How does a protein get a grip on a surface that offers few large side chains to hold? This site on the UPF0102 protein DB32_004213, from Myxococcota, combines an alanine-rich helix with a neighboring strand, and charged residues lie around their edges. A binder has to fit low, nonpolar relief while also accommodating polar groups that would otherwise bond to water.

The target sequence is: MLAMRTRAETGSEAEALVAAKLASQGFAILGRNVRVGRLELDVIARRGSMIVVCEVRARSSARIAEPVESIDRAKIARIRRATAQWLTTAGLGGVSVRFDAASVVFDQDPPRIEYYEEAF

The starting binder is a nanobody (VHH): QVQLQESGGGLVQAGGSLRLSCVASGRISSSDIMVWFRQAPGKERKFVAAIVRSYTEYAESVKGRFTISRDNAKNTVHLQMNSLKPEDTAVYYCHSFSVVTNKTYWGKGTQVTVSS

The two are predicted to dock like this:
Amino acid sequence: MLAMRTRAETGSEAEALVAAKLASQGFAILGRNVRVGRLELDVIARRGSMIVVCEVRARSSARIAEPVESIDRAKIARIRRATAQWLTTAGLGGVSVRFDAASVVFDQDPPRIEYYEEAF
Amino acid sequence: QVQLQESGGGLVQAGGSLRLSCVASGRISSSDIMVWFRQAPGKERKFVAAIVRSYTEYAESVKGRFTISRDNAKNTVHLQMNSLKPEDTAVYYCHSFSVVTNKTYWGKGTQVTVSS
């Protein structure tokens, strides 16, 4: 039953769902799985002068309460630096950046999205 | 490389219907997000509807009147617009992010004008 979905498929679907949620809030989708050096930025979106970079986690179940996992500080620093590099390469000036996180739980249809603005 | 082309816009009386199409040329996947936005003169571009895989999202102002759908065989996304209102008057843009090319794309837009 639950073994039908691979980790890669779940991760790809989670990112797609988060992108759709951001689009529903008026953001144009600028990137998914954007490689900057060795780091991949999960979802990048823009509304007006605001750029959102959203880290996405896929979870297969939430029936048992688990501690909310935080993104470690070293990864946060890399994400922020990768974002700055990406903005330079894309020629995007005059923007503000918001770093969000989302957890997509595949325990129902449609999956639940737990979305955290300014998560880091 | 992907190119998006909208069609199906026009002039229609309030209460009428239109069906917009967005045809993608090039490599697209069912995992690509396809979005309709609309923009009235002098206003910000606003979300209308999105589809990715089997999931759809709608702006509250169009729920129950508009239906987004995808025809993967024809690389086409449709927006069926029923019970049109003058407030729906705008240029409608097709937007996508392609997981194959890792790039974002916009169509040039199609005008929808709803007269009272």

Nothing here is measured: the structures are predictions, and every judgment about binding is inferred from them. Residues are numbered sequentially along each chain, without an antibody numbering scheme. Each variant is made from the working design, the best so far, and compared with it.

What does E57K do in the binder's CDR2, where Glu57 only grazes Ala20 and Ser24 on the target helix? Predicted affinity rises, and the swap joins the working design. Lys57 lies against target Ala20, Lys21 and Ser24. With another lysine as its neighbor, charge attraction is an unlikely explanation. More probably, its long hydrocarbon stem covers the helix better than glutamate can.

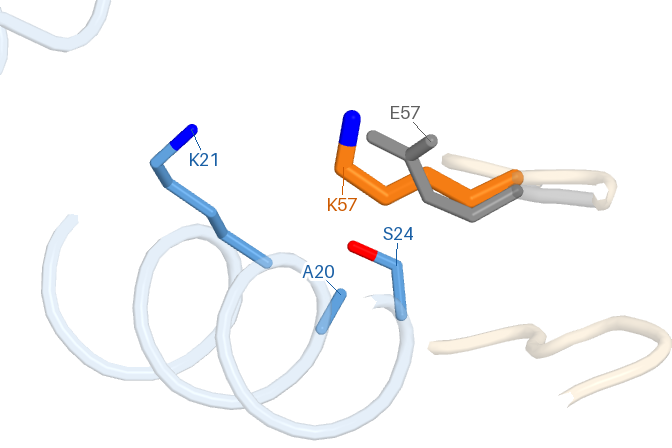
E57K is shown with the old side chain in gray, the new one in orange, and target Ala20, Lys21 and Ser24 in blue. Each close-up shows one of several predicted models, with close polar atoms joined by dashes; the discussion ignores those that don't recur across predictions.

What comes of N102Q, which lengthens a CDR3 amide that makes only glancing contact with target Arg32? The variant scores far above the working design and replaces it. Gln102 forms a hydrogen bond to the backbone of Arg32, and binder Val99 now rests against that same residue. The extra methylene probably brings the amide within bonding distance.

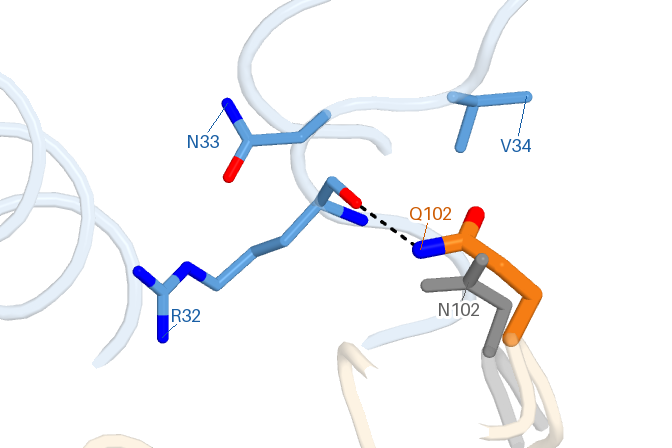
N102Q is shown beside target Arg32, Asn33 and Val34.

How does F97L fare, given that Phe97 in CDR3 lies along the target strand over Ile29, Leu30, Gly31 and Arg32? The predicted effect is strongly negative, so Phe97 stays. Leucine holds Ile29 and Arg32 but misses the residues between them. Elsewhere, binder Ser31 loses its backbone hydrogen bond to Arg32 and binder Ile33 leaves Ile29, while binder Arg53 trades its bond to target Ser12 for a salt bridge with Glu13. A branched side chain may sit poorly on this stretch and shift the neighboring loops.

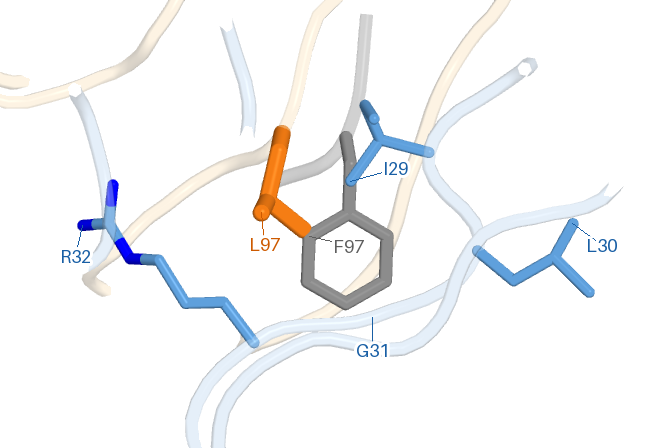
F97L is shown against target Ile29, Leu30, Gly31 and Arg32.

And F97Q, which puts a polar amide in place of that same ring on the strand? Predicted binding is about unchanged, and the working design keeps Phe97. Gln97 covers target Ile29, Leu30 and Gly31, although binder Thr104 loses its hydrogen bond to the Ile29 backbone. Set beside leucine, this suggests that reaching Leu30 and Gly31 matters more than being hydrophobic.

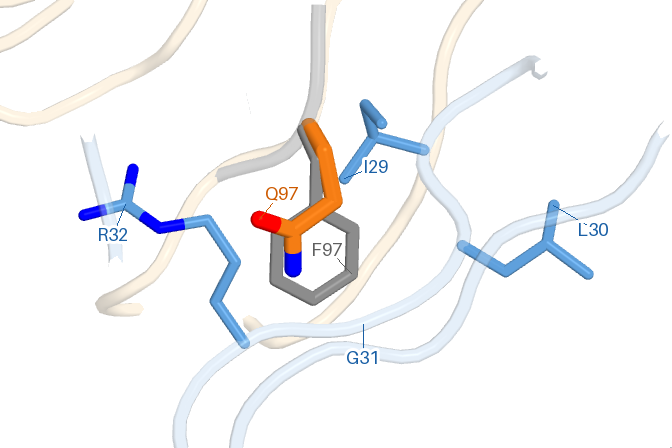
F97Q is shown along the target strand from Ile29 to Arg32.

What if the ring spanning target Ile29 to Arg32 gains a hydroxyl, through F97Y? The variant ranks level with the working design and is not adopted. Tyr97 touches the same residues as phenylalanine, so the shared ring presumably does the work and the hydroxyl adds little.

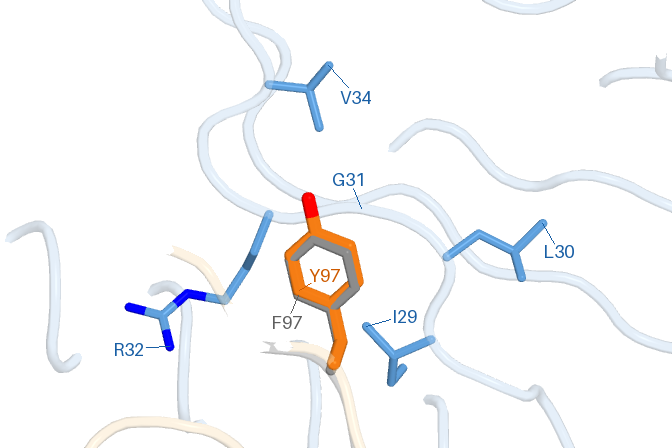
F97Y is shown with target Ile29 through Arg32, and Val34.

Arg53 in CDR2 hydrogen-bonds to target Ser12 and leans on Glu13, so what follows when R53A cuts it back to a methyl group? Predicted affinity holds about steady, and the swap is not carried forward. Ala53 has no consistent contact with the target. Binder Ile33 also parts from target Ile29, and binder Thr104 from Leu30. Arginine apparently gives little net benefit, perhaps because fixing such a flexible chain in place offsets what its bond gains.

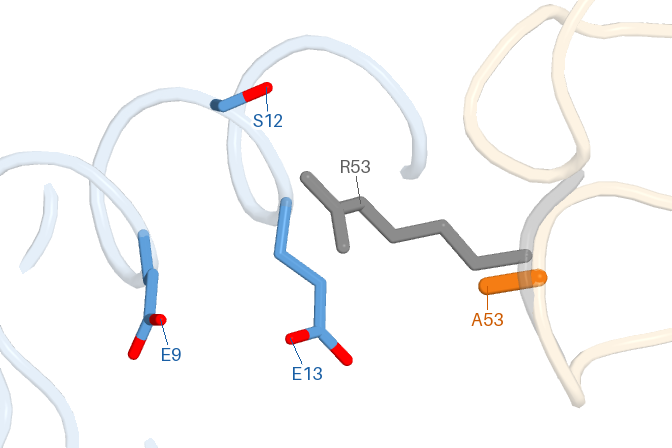
R53A is shown near target Glu9, Ser12 and Glu13.

What is the effect of S31V in CDR1, where Ser31 makes a backbone hydrogen bond to target Arg32? The predicted effect is neutral, and serine remains. Val31 makes the same bond. When a residue interacts through its main chain, its side chain can often change without disturbing the contact, which seems to be the case here.

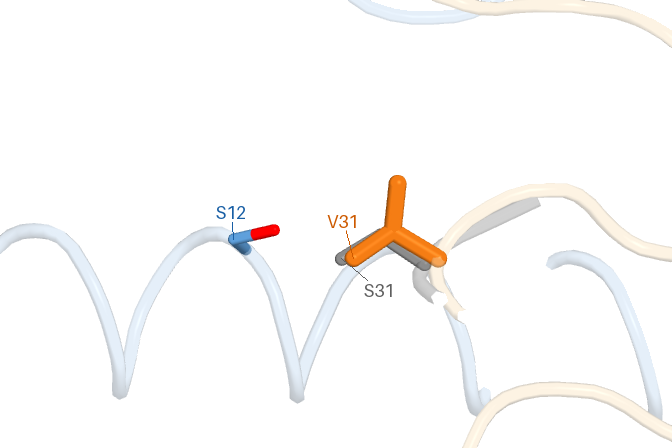
S31V is shown with target Ser12.

His95 in CDR3 rests against target Ala28 and Ile29 and hydrogen-bonds to the Ile29 backbone. How does the smaller polar side chain of H95S compare? It ranks far worse and is dropped. The model no longer places the binder reliably, so there are no new contacts to read. Serine is plausibly too short both to fill the space and to reach the strand backbone.

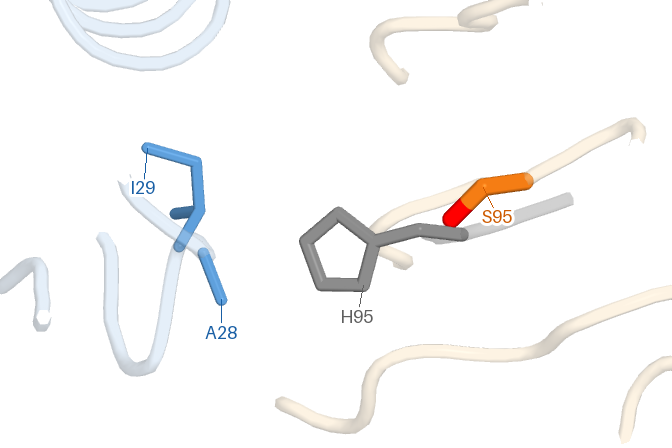
H95S is shown beside target Ala28 and Ile29.

What happens with Y55I, which replaces a CDR2 ring touching target Leu17 and Pro110? The variant scores about even with the working design, which retains Tyr55. Ile55 keeps Leu17 and meets Ala16 in place of Pro110. One nonpolar contact appears to stand in for another.

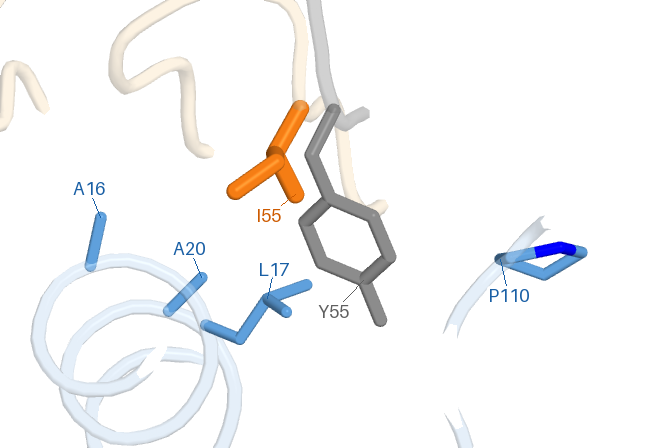
Y55I is shown among target Ala16, Leu17, Ala20 and Pro110.

Val35 in CDR1 sits against Ala23 on the target helix. What does one more carbon do, in V35L? The swap is predicted to diminish binding sharply, and valine stays. No dependable arrangement of the complex emerges. A likely reading is that the two surfaces already meet closely here, so that a longer side chain pushes them apart despite its similar chemistry.

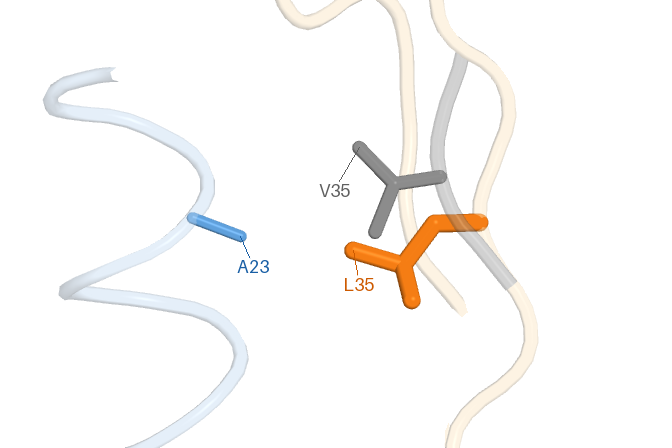
V35L is shown opposite target Ala23.

Where does T104D lead, when Thr104 in CDR3 hydrogen-bonds to the backbone of target Ile29 and touches Leu30? The ranking hardly moves, and threonine is kept. Asp104 still contacts Leu30 but lacks the bond. That same bond disappears with F97Q at no clear cost, so it looks dispensable.

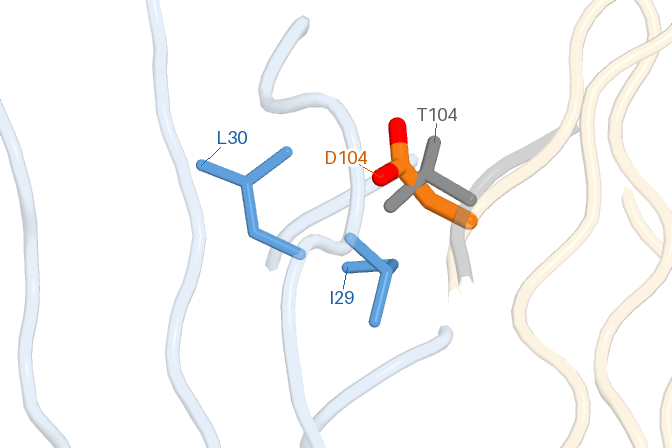
T104D is shown next to target Ile29 and Leu30.

What about R53F, an aromatic ring in place of the CDR2 arginine that bonds to target Ser12 and leans on Glu13? The predicted effect is positive, and Phe53 enters the working design. The hydrogen bond is gone, but the ring lies across Ser12, Glu13 and Ala16. It may cover this end of the helix with less flexibility to give up than arginine has.

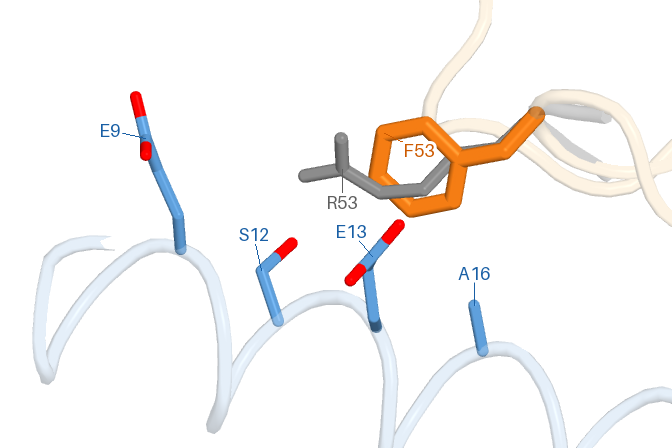
R53F is shown with target Glu9, Ser12, Glu13 and Ala16.

Binder Gln102 hydrogen-bonds to the backbone of target Arg32. What does Q102E do by turning its amide into an acid of nearly the same shape? Predicted affinity falls steeply, so glutamine stays. Glu102 merely brushes target Asn33, while binder His95 loses its close fit against Ile29 and binder Val99 leaves Arg32. An acid might look attractive near an arginine, but the original partner is the backbone. Glutamine probably donates a hydrogen bond to a carbonyl there, which a carboxylate cannot do.

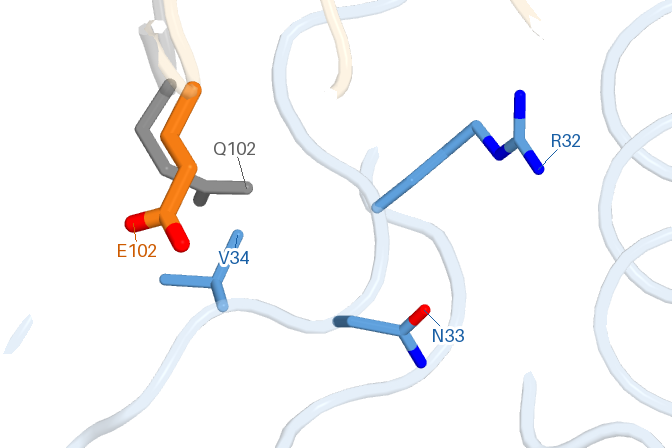
Q102E is shown near target Arg32, Asn33 and Val34.

How does V99Y turn out, enlarging the CDR3 valine that rests on target Arg32? It scores far below the working design and is set aside. Tyr99 keeps Arg32 and adds both contact and a hydrogen bond with Asn33, while binder His95 no longer nestles against Ile29. The local gains do not explain the result. The bulky ring may displace CDR3 from a better position on the strand.

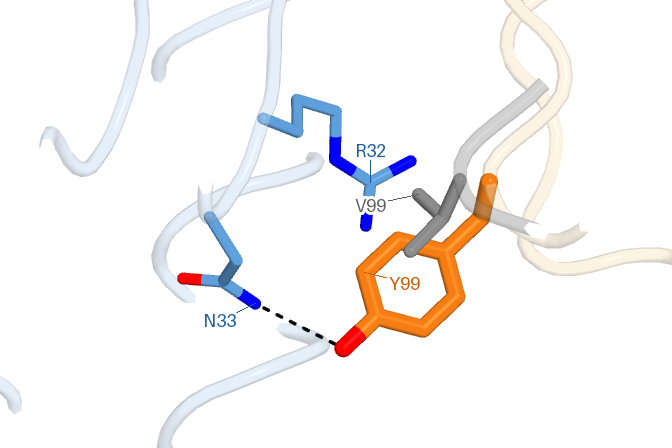
V99Y is shown against target Arg32 and Asn33.

With binder Phe53 spread over target Ser12, Glu13 and Ala16, what does the small amide of F53N bring? There is no appreciable change in predicted binding, and Phe53 remains. Asn53 only skims Glu13 and Ala16. The contacts do not account for this tie, which cautions against crediting phenylalanine's earlier gain to surface coverage alone.

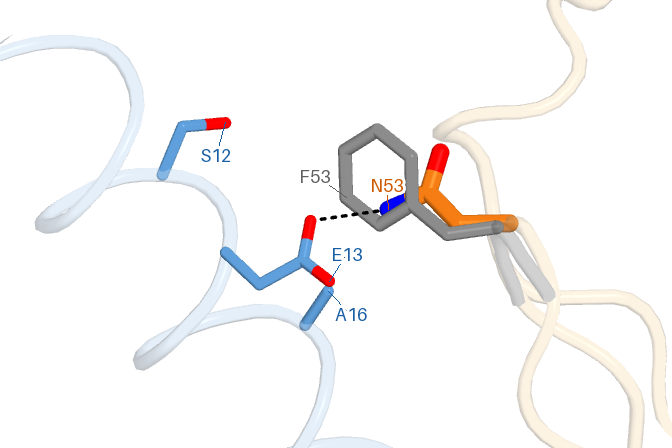
F53N is shown beside target Ser12, Glu13 and Ala16.

What results from Q102L, a nonpolar replacement for the CDR3 amide bonded to the backbone of target Arg32? The variant ranks much worse, leaving Gln102 in place. Leu102 has only faint contact with Arg32, and the snug contacts of binder His95 with Ile29 and binder Val99 with Arg32 are lost again. Leucine offers similar bulk but no side-chain donor, which supports the idea that the hydrogen bond helps seat the loop.

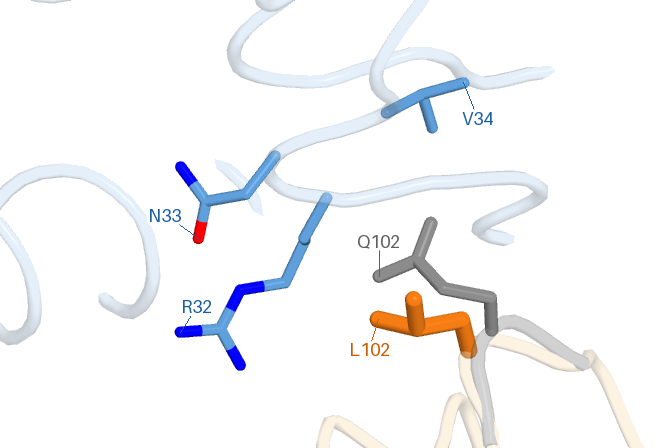
Q102L is shown with target Arg32, Asn33 and Val34.

How does F53V compare, exchanging the CDR2 ring on target Ser12, Glu13 and Ala16 for a compact hydrophobic group? It is predicted to diminish binding, and phenylalanine is retained. Val53 makes no lasting contact with the target. Alanine also fails to reach the helix, whereas asparagine just manages it, so reach and shape may count for more here than hydrophobicity.

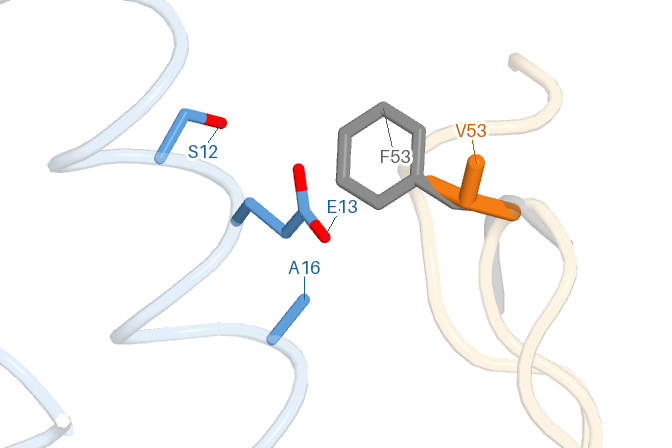
F53V is shown near target Ser12, Glu13 and Ala16.

What does Q102N do in the present working design, returning the residue bonded to the backbone of target Arg32 to its original length? Predicted affinity falls, and Gln102 is kept. Asn102 lightly touches Arg32 and Val34 without making the bond. The loss is less pronounced than the earlier gain from the opposite swap, but both suggest that the amide needs glutamine's length.

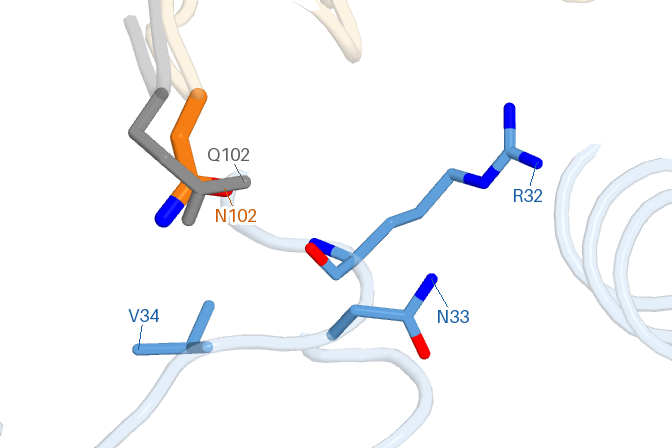
Q102N is shown alongside target Arg32, Asn33 and Val34.

What is the outcome of H95F, one ring for another where binder His95 meets target Ala28 and Ile29 and bonds to the Ile29 backbone? The predicted effect is heavily negative, so histidine stays. As with serine, the model finds no trustworthy placement for the binder. Phenylalanine is somewhat larger and has no polar ring atoms. Together, the two swaps suggest that this position needs histidine's combination of size and hydrogen bonding.

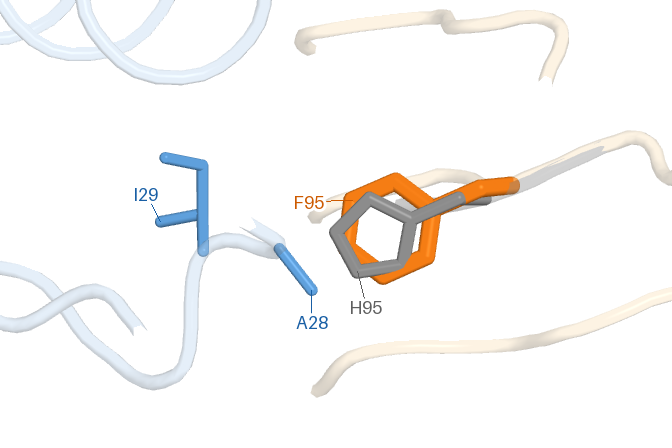
H95F is shown with target Ala28 and Ile29.

The best design overall carries R53F/E57K/N102Q. It ranks far better than the starting nanobody, and its interface is predicted with confidence.

Its sequence is: QVQLQESGGGLVQAGGSLRLSCVASGRISSSDIMVWFRQAPGKERKFVAAIVFSYTKYAESVKGRFTISRDNAKNTVHLQMNSLKPEDTAVYYCHSFSVVTQKTYWGKGTQVTVSS

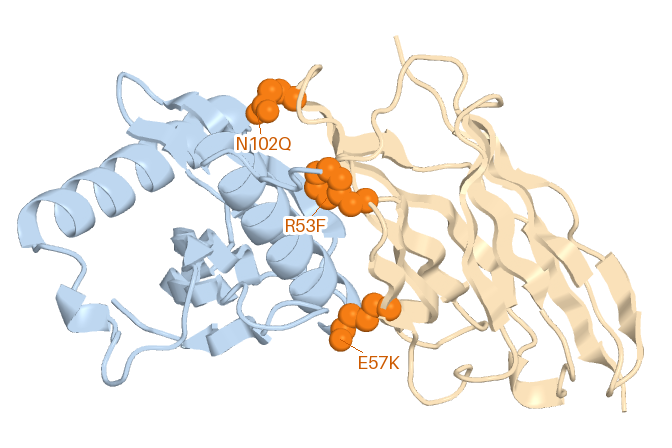
The whole final complex is shown with the target in pale blue, the binder in pale orange, and the side chains changed by R53F/E57K/N102Q as orange spheres.

So what does this target want from a binder? Along its strand, the predictions favor a CDR3 that bonds to the backbone, with His95 at target Ile29 and Gln102 at target Arg32. Both prove exacting: serine or phenylalanine at binder position 95, and a shorter, acidic or nonpolar residue at 102, all lower predicted affinity. Binder position 97 is best served by a flat group that covers target Leu30 and Gly31, as phenylalanine, tyrosine and glutamine do and leucine does not. At binder position 99, compact valine is much preferred to tyrosine.

Along the helix, the predictions favor a close fit, with binder Val35 against target Ala23 and the long chain of binder Lys57 beside target Lys21 and Ser24. Phenylalanine suits binder position 53, where asparagine does about as well and valine does worse. Binder Ile33, Phe37, Phe47, Val52 and Trp106 complete the modelled nonpolar surface, although no swap tests them, and positions 31, 55 and 104 each tolerate the one replacement tried. Above all, the predictions advise against adding bulk at binder positions 35 and 99, leaving the strand uncovered at 97, or giving up the bonds that His95 and Gln102 make to the target backbone.